User: What surface does this minibinder cover on its target, hypoxanthine phosphoribosyltransferase from Cytophagales?

Target: MESSTRLLIQDKYFVPYLSEQQMRQRVQELGKQIATDYADKKPLLLCILNGSFIFAADLVRSMDTVCQVSFLKYSSYIKDKSSNQAKDLLGIQGLNENLKDRHLIVVEDIVDTGTTMDKLLKELDSHKPASIEIATCLFKPSALKFNISPKYVAFSIPNHFVIGYGLDYDNYGRHLSGIYICDEDE

Starting binder: SRYRREVEELLNDPELARRYARHWIARLPGSVEAMSDEELAAFVRREAPHFDAEELRRVIRYIRQ

This is the structural model for those sequences.
């Protein structure tokens, strides 16, 4: 049964879509699966700020295996005004680990078009890791524009605007314990 | 519920429905042929809990195509 309670954030109303309990249960299942798949591989989780911070924290706490965790920003902004050199100089901020021969898991809040993820995967691959996989809290297959197949997906959702559990509208709503969907008819 | 309409629109658009099915197929623990309808439904419901029983039946039909 859908809740009648609406949240007003800025100019938009949001209604509950995935509860805190649903989030907790699914993230725990994924954490267990990843721990099994990466037993003795000491994976490095590369958690993409800002949106993944809650999913990543809960996911890591659900994994019972030796792993490393790094939070990073991925940006395409230009430091050098030369366009080609700027792409080569920018990308990943906050990465302190050597990626060569490592088993990497990119942790995201949502994969929709895949544009940013495609660029990030190519950048990471250039460092010669042993493997790269994607763990995403939300996935919108209908929006996907690249040949990207996340291995770990908590929820596949329709192409609709959502907030909560790290996802935001104008940087608000990240604190909500579940996923809320925009109520566009109000 | 309003998100129900979006699920229905998804399932009534064959190209969109096949795209979802392709991504679920890619993550199945076995081949489609080796899994029962109950096993497929459990897998899909785990990732897409908003589908009701009728919607799950329709999704499984796309998965088996």
């Amino acid at each position: 049964m859908e809740s009648s309670t609406r949240l007003l954030i800025q100019d938009k109303y949001f209604v509950p879509y995935l509860s805190e309990q649903q989030m907790r249960q699914r993230v725990q299942e994924l954490g267990k699966q990843i721990a099994t798949d990466y037993a003795d591989k000491k994976p490095l989780l590369l958690c993409i700020l800002n949106g993944s911070f809650i999913f990543a924290a809960d996911l890591v706490r659900s994994m019972d295996t030796v792993c490393q965790v790094s939070f990073l920003k991925y940006s395409s902004y230009i430091k050098d005004k030369s366009s080609n050199q700027a792409k080569d100089l920018l990308g990943i901020q906050g990465l302190n680990e050597n990626l060569k021969d490592r088993h990497l898991i990119v942790v995201e809040d949502i994969v929709d078009t895949g544009t940013t993820m495609d660029k990030l995967l190519k950048e990471l691959d250039s460092h010669k890791p042993a493997s790269i996989e994607i763990a995403t809290c939300l996935f919108k297959p209908s929006a996907l524009k690249f040949n990207i197949s996340p291995k770990y997906v908590a929820f596949s959702i329709p192409n609709h605007f959502v907030i909560g559990y790290g996802l935001d509208y104008d940087n608000y709503g990240r604190h909500l314990s579940g996923i809320y969907i925009c109520d566009e008819d109000e | 519920s309003r998100y129900r309409r979006e699920v229905e629109e998804l399932l009534n658009d064959p190209e969109l429905a096949r795209r979802y099915a392709r991504h679920w197929i890619a993550r199945l623990p076995g081949s489609v042929e080796a899994m029962s309808d109950e096993e497929l439904a459990a897998f899909v419901r785990r990732e897409a809990p908003h589908f009701d029983a009728e919607e799950l039946r329709r999704v499984i039909r796309y998965i088996r195509q």

Advisor: It covers a patch of loops and strands, centred on target residues F139 to H160 and flanked by Y17, L18 and I181. All structures and outcomes here are computed from models of the interface, not measured.

User: With the starting binder as the reference, what do the substitutions E6P, Y20W and P49S do?

Advisor: They give a large predicted loss, with no reliable placement of the binder. The original residues meet target H160, P141 and F155, respectively. Proline may disturb helix 1, but no single cause is isolated.

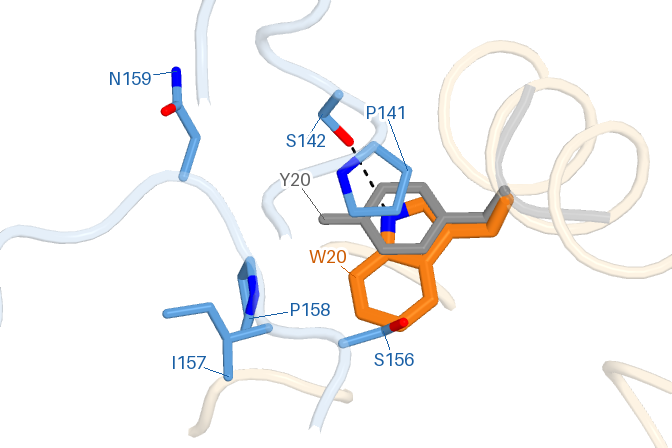
Y20W near target P141, S142 and I157, with the old side chain gray, the new one orange and the target's residues blue. Dashes in these pictures mark polar contacts in a single prediction; the text follows the consensus of the predictions, so the two can differ.

User: What about L10M and A48S?

Advisor: This variant is predicted to bind better and becomes the reference. Binder A48 only grazes target S156, whereas serine, with its added hydroxyl, hydrogen-bonds to that residue's backbone. This plausibly helps, since position 10 stays clear of the target before and after.

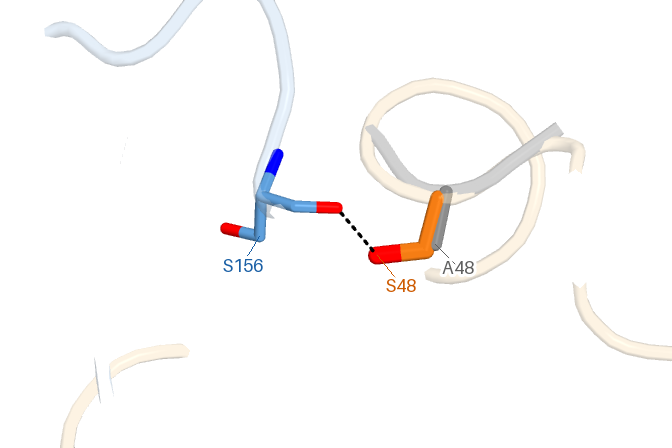
A48S beside target S156.

User: And E6I, R19K and H23G?

Advisor: Predicted affinity is about level, so the reference stays. The substitutions remove hydrogen bonds to target N159, L144 and S149. New contacts may compensate, including binder I6 against target P158 and a bond from binder E9 to target H160.

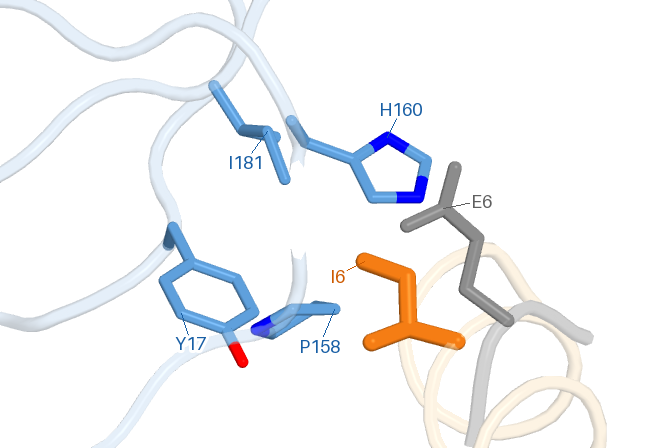
E6I near target P158 and H160, with the old binder overlaid on the new pose.

User: How do R5S, R27P and P49D fare?

Advisor: They score far below the reference, and the pose becomes uncertain. Binder R27 normally bonds to the backbone of target P150, while binder P49 rests on target L18 and F155. A proline in helix 2 or a charge against that hydrophobic patch could each be costly.

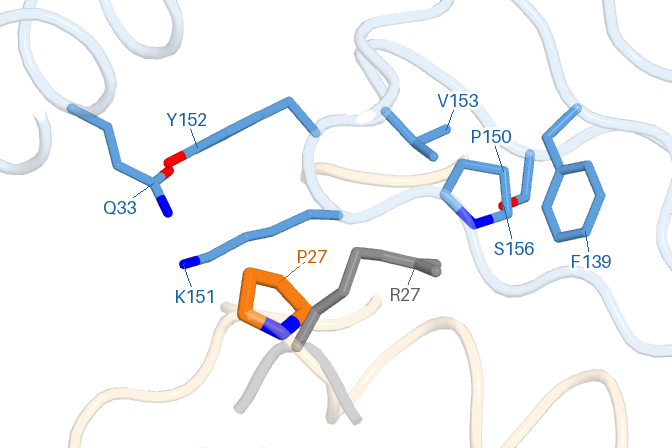
R27P near target P150, K151 and V153.

User: What happens with Y20F and H23G?

Advisor: Predicted affinity falls. Binder F20 keeps target P141 and adds I157, but glycine gives up the histidine's contacts with target F139, L144 and S149. The two effects cannot be separated here.

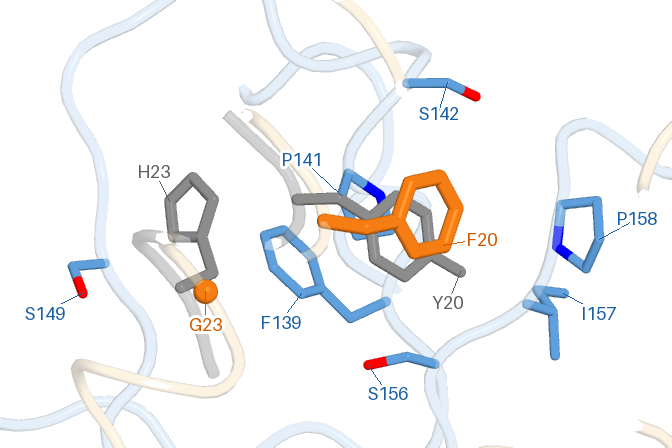
Y20F and H23G near target F139, P141, S149 and I157.

User: And V7T, R19K and Y20F?

Advisor: The predicted gain is large, making this the reference. Where tyrosine meets only target P141, binder F20 also reaches S156, I157 and P158, a largely nonpolar surface that may suit a ring without a hydroxyl. Binder T7 settles against target P158 and bonds to H160, while binder K19 keeps the bond to target L144. Credit belongs to the set.

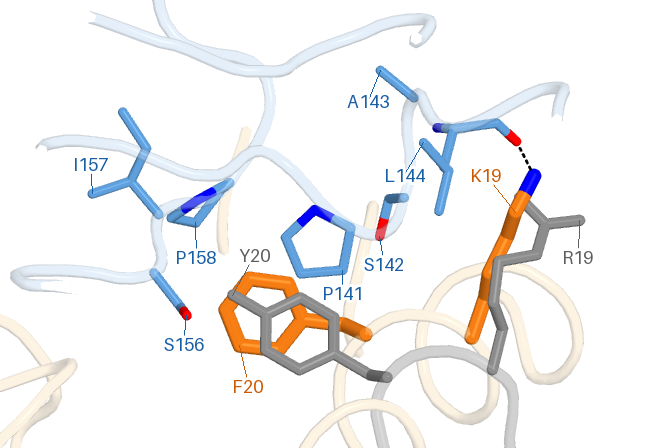
Y20F and R19K near target P141, L144, I157 and P158.

User: What do L16N, E47M and S48H do?

Advisor: They make a much poorer predicted binder. Binder N16 largely loses the leucine's hold on target S142. Binder M47 keeps the backbone pairing with target S156 but lacks glutamate's side-chain bond, while binder H48 still bonds there. The lost contacts may explain the drop.

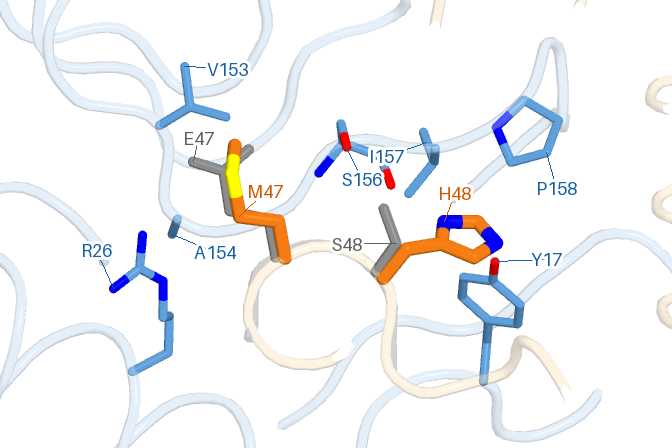
E47M and S48H near target V153 and S156.

User: How about R18G, H23G and R45K?

Advisor: This variant is predicted to bind much worse. Binder position 23 loses target F139, P141 and S156, and helix 1 loses contacts with target D183 and P158. Binder positions 18 and 45 stay off the target, but two flexible glycines might destabilize helix 2.

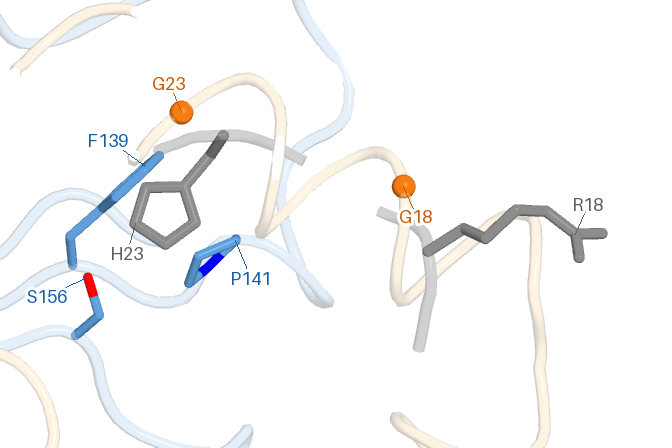
H23G and R18G, with target F139, P141 and S156.

User: And Y3P with K19R?

Advisor: The pair scores below the reference. Binder P3 keeps target I181 and D183 but, unlike tyrosine, misses H160, and binder T7 loses its bond there too. Binder R19 bonds to target S142 instead of L144. Either shift could contribute.

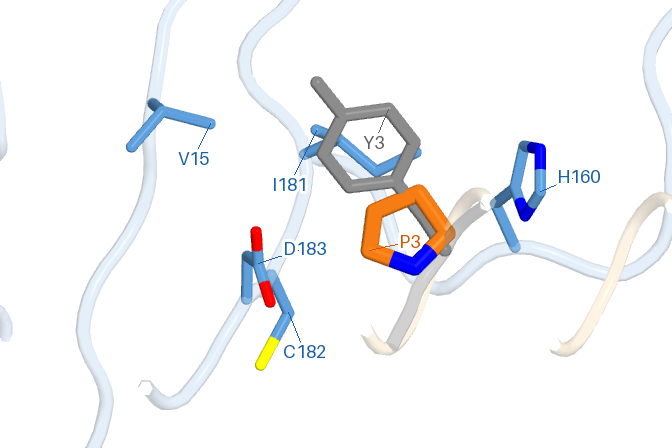
Y3P near target H160, I181 and D183.

User: What comes of E6R, F20M and R46G?

Advisor: Predicted affinity falls sharply, and no dependable pose emerges. The variant replaces the glutamate bonded to target H160, the ring covering target P141 and P158, and an arginine beside the like-charged target R26. Any relief of repulsion is apparently outweighed.

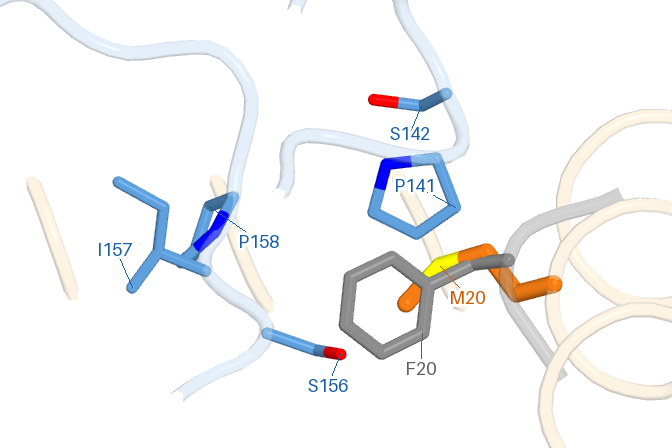
F20M near target P141, I157 and P158.

User: What about L16K and W24F?

Advisor: Predicted binding is essentially unchanged, and neither is kept. Binder K16 loses side-chain packing against target S142 but retains the backbone bond. Binder F24 meets target S156 as tryptophan does, suggesting that the smaller ring suffices.

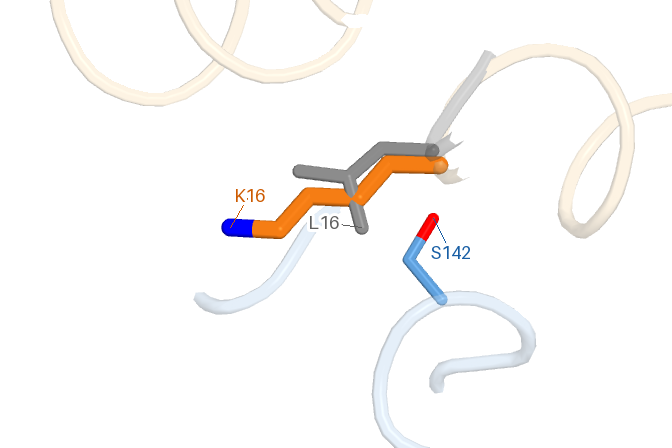
L16K beside target S142.

User: And E6I, W24F and I60V?

Advisor: They score about even with the reference, which stays. Binder I6 trades a hydrogen bond to target H160 for packing against N159 and H160, so that bond seems replaceable. Binder F24 still meets target S156, and position 60 is away from the interface.

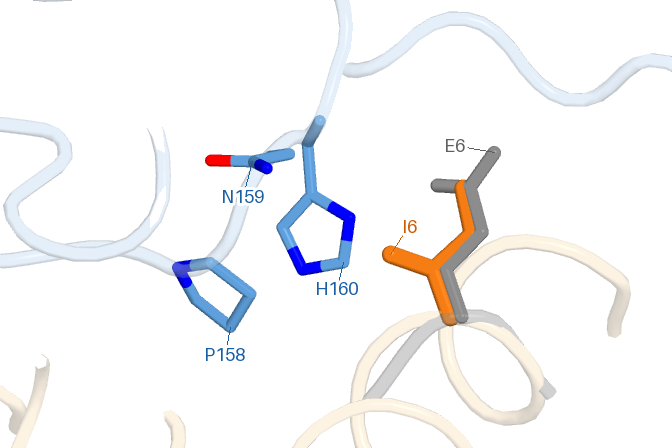
E6I near target P158, N159 and H160.

User: How do R2P, R27L and E47K fare?

Advisor: They bring a large predicted loss. Binder K47 loses the side-chain bond to target S156 and puts a positive charge near target R26, probably causing repulsion. Binder L27 loses the bond to target P150, and binder P2 the backbone bond to target D183.

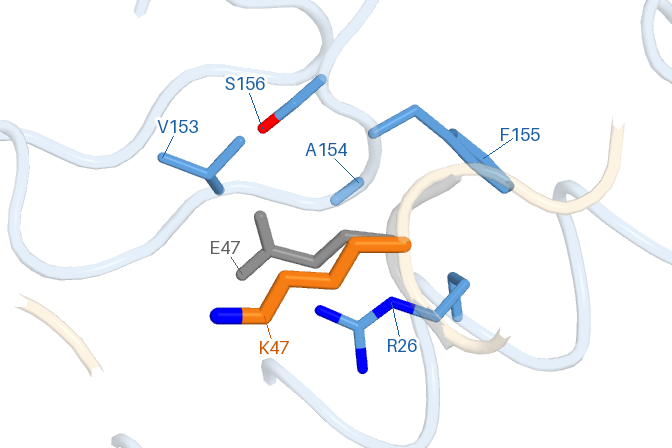
E47K near target R26, V153 and S156.

User: What do Y3K, S48L and P49Y do?

Advisor: The result is a far poorer predicted binder. Binder L48 no longer bonds to target S156, and binder Y49 meets target Q22 instead of L18 and F155, suggesting a poor fit for this loop. Binder K3 keeps target I181 but loses H160 and D183.

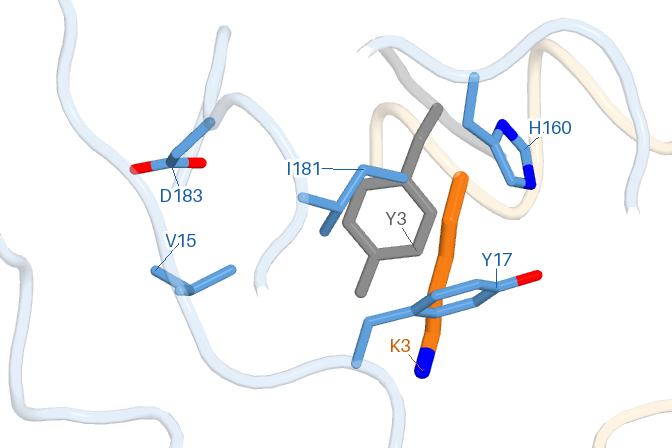
Y3K near target Y17, H160 and I181.

User: And H23G, W24F and A26K?

Advisor: Predicted affinity rises, and this becomes the reference. Binder K26 reaches target S149, which alanine only brushes, binder F24 keeps target S156, and binder F51 gains target P158. These contacts may offset glycine's retreat from target F139 and P141. H23G also occurs in level and losing variants, so its own effect is unresolved.

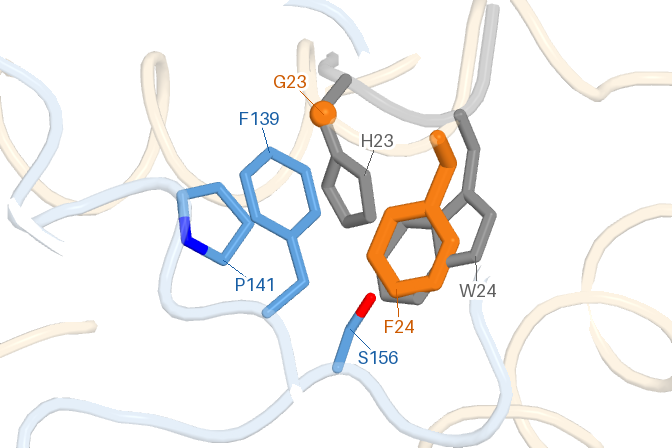
H23G and W24F near target F139, P141 and S156.

User: What about A17G, V32P and E38A?

Advisor: Predicted binding holds steady, so the reference stays. None of these binder positions contacts the target consistently, before or after.

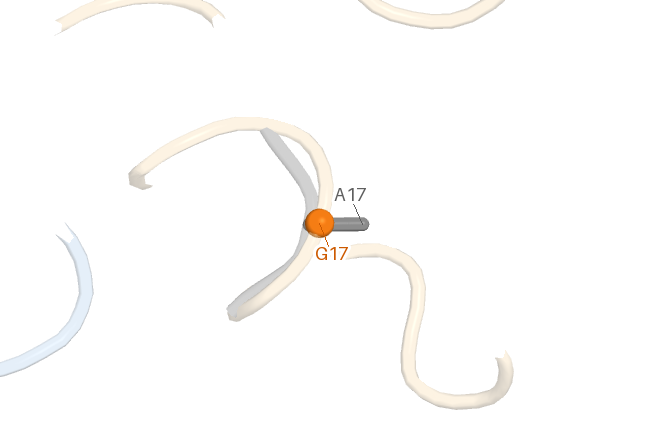
A17G, with no target residue close enough to be drawn.

User: Which design is best overall?

Advisor: The current reference, which has a confidently modelled interface and is predicted to bind far better than the start. It carries V7T, L10M, R19K, Y20F, H23G, W24F, A26K and A48S.

Final binder: SRYRRETEEMLNDPELARKFARGFIKRLPGSVEAMSDEELAAFVRRESPHFDAEELRRVIRYIRQ

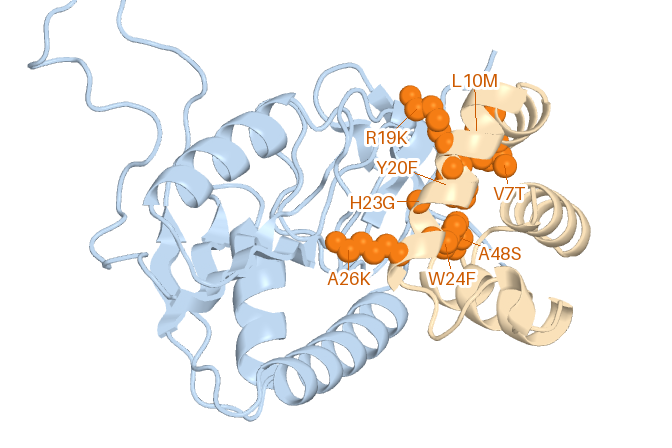
The final complex, with the target pale blue, the binder pale orange and side chains that differ from the start as orange spheres.

User: What does this target want from a binder?

Advisor: The predictions favor a nonpolar ring at binder position 20, covering target P141, I157 and P158, with T7 and M10 also against that last proline. Around target S156, they favor hydrogen bonds from binder E47 and a small polar S48, followed by a compact P49 against target L18 and F155. At the edges, binder Y3 covers target H160 and I181, while the long side chains of binder K19, K26 and R27 reach target L144, S149 and P150, respectively. Binder positions 6 and 24 appear to allow some choice.

The predictions disfavor proline in the contacting helices, lysine at binder position 47 near target R26, bulky residues at binder position 48 and replacement of binder P49. Because the substitutions come in groups, each of these preferences is an inference.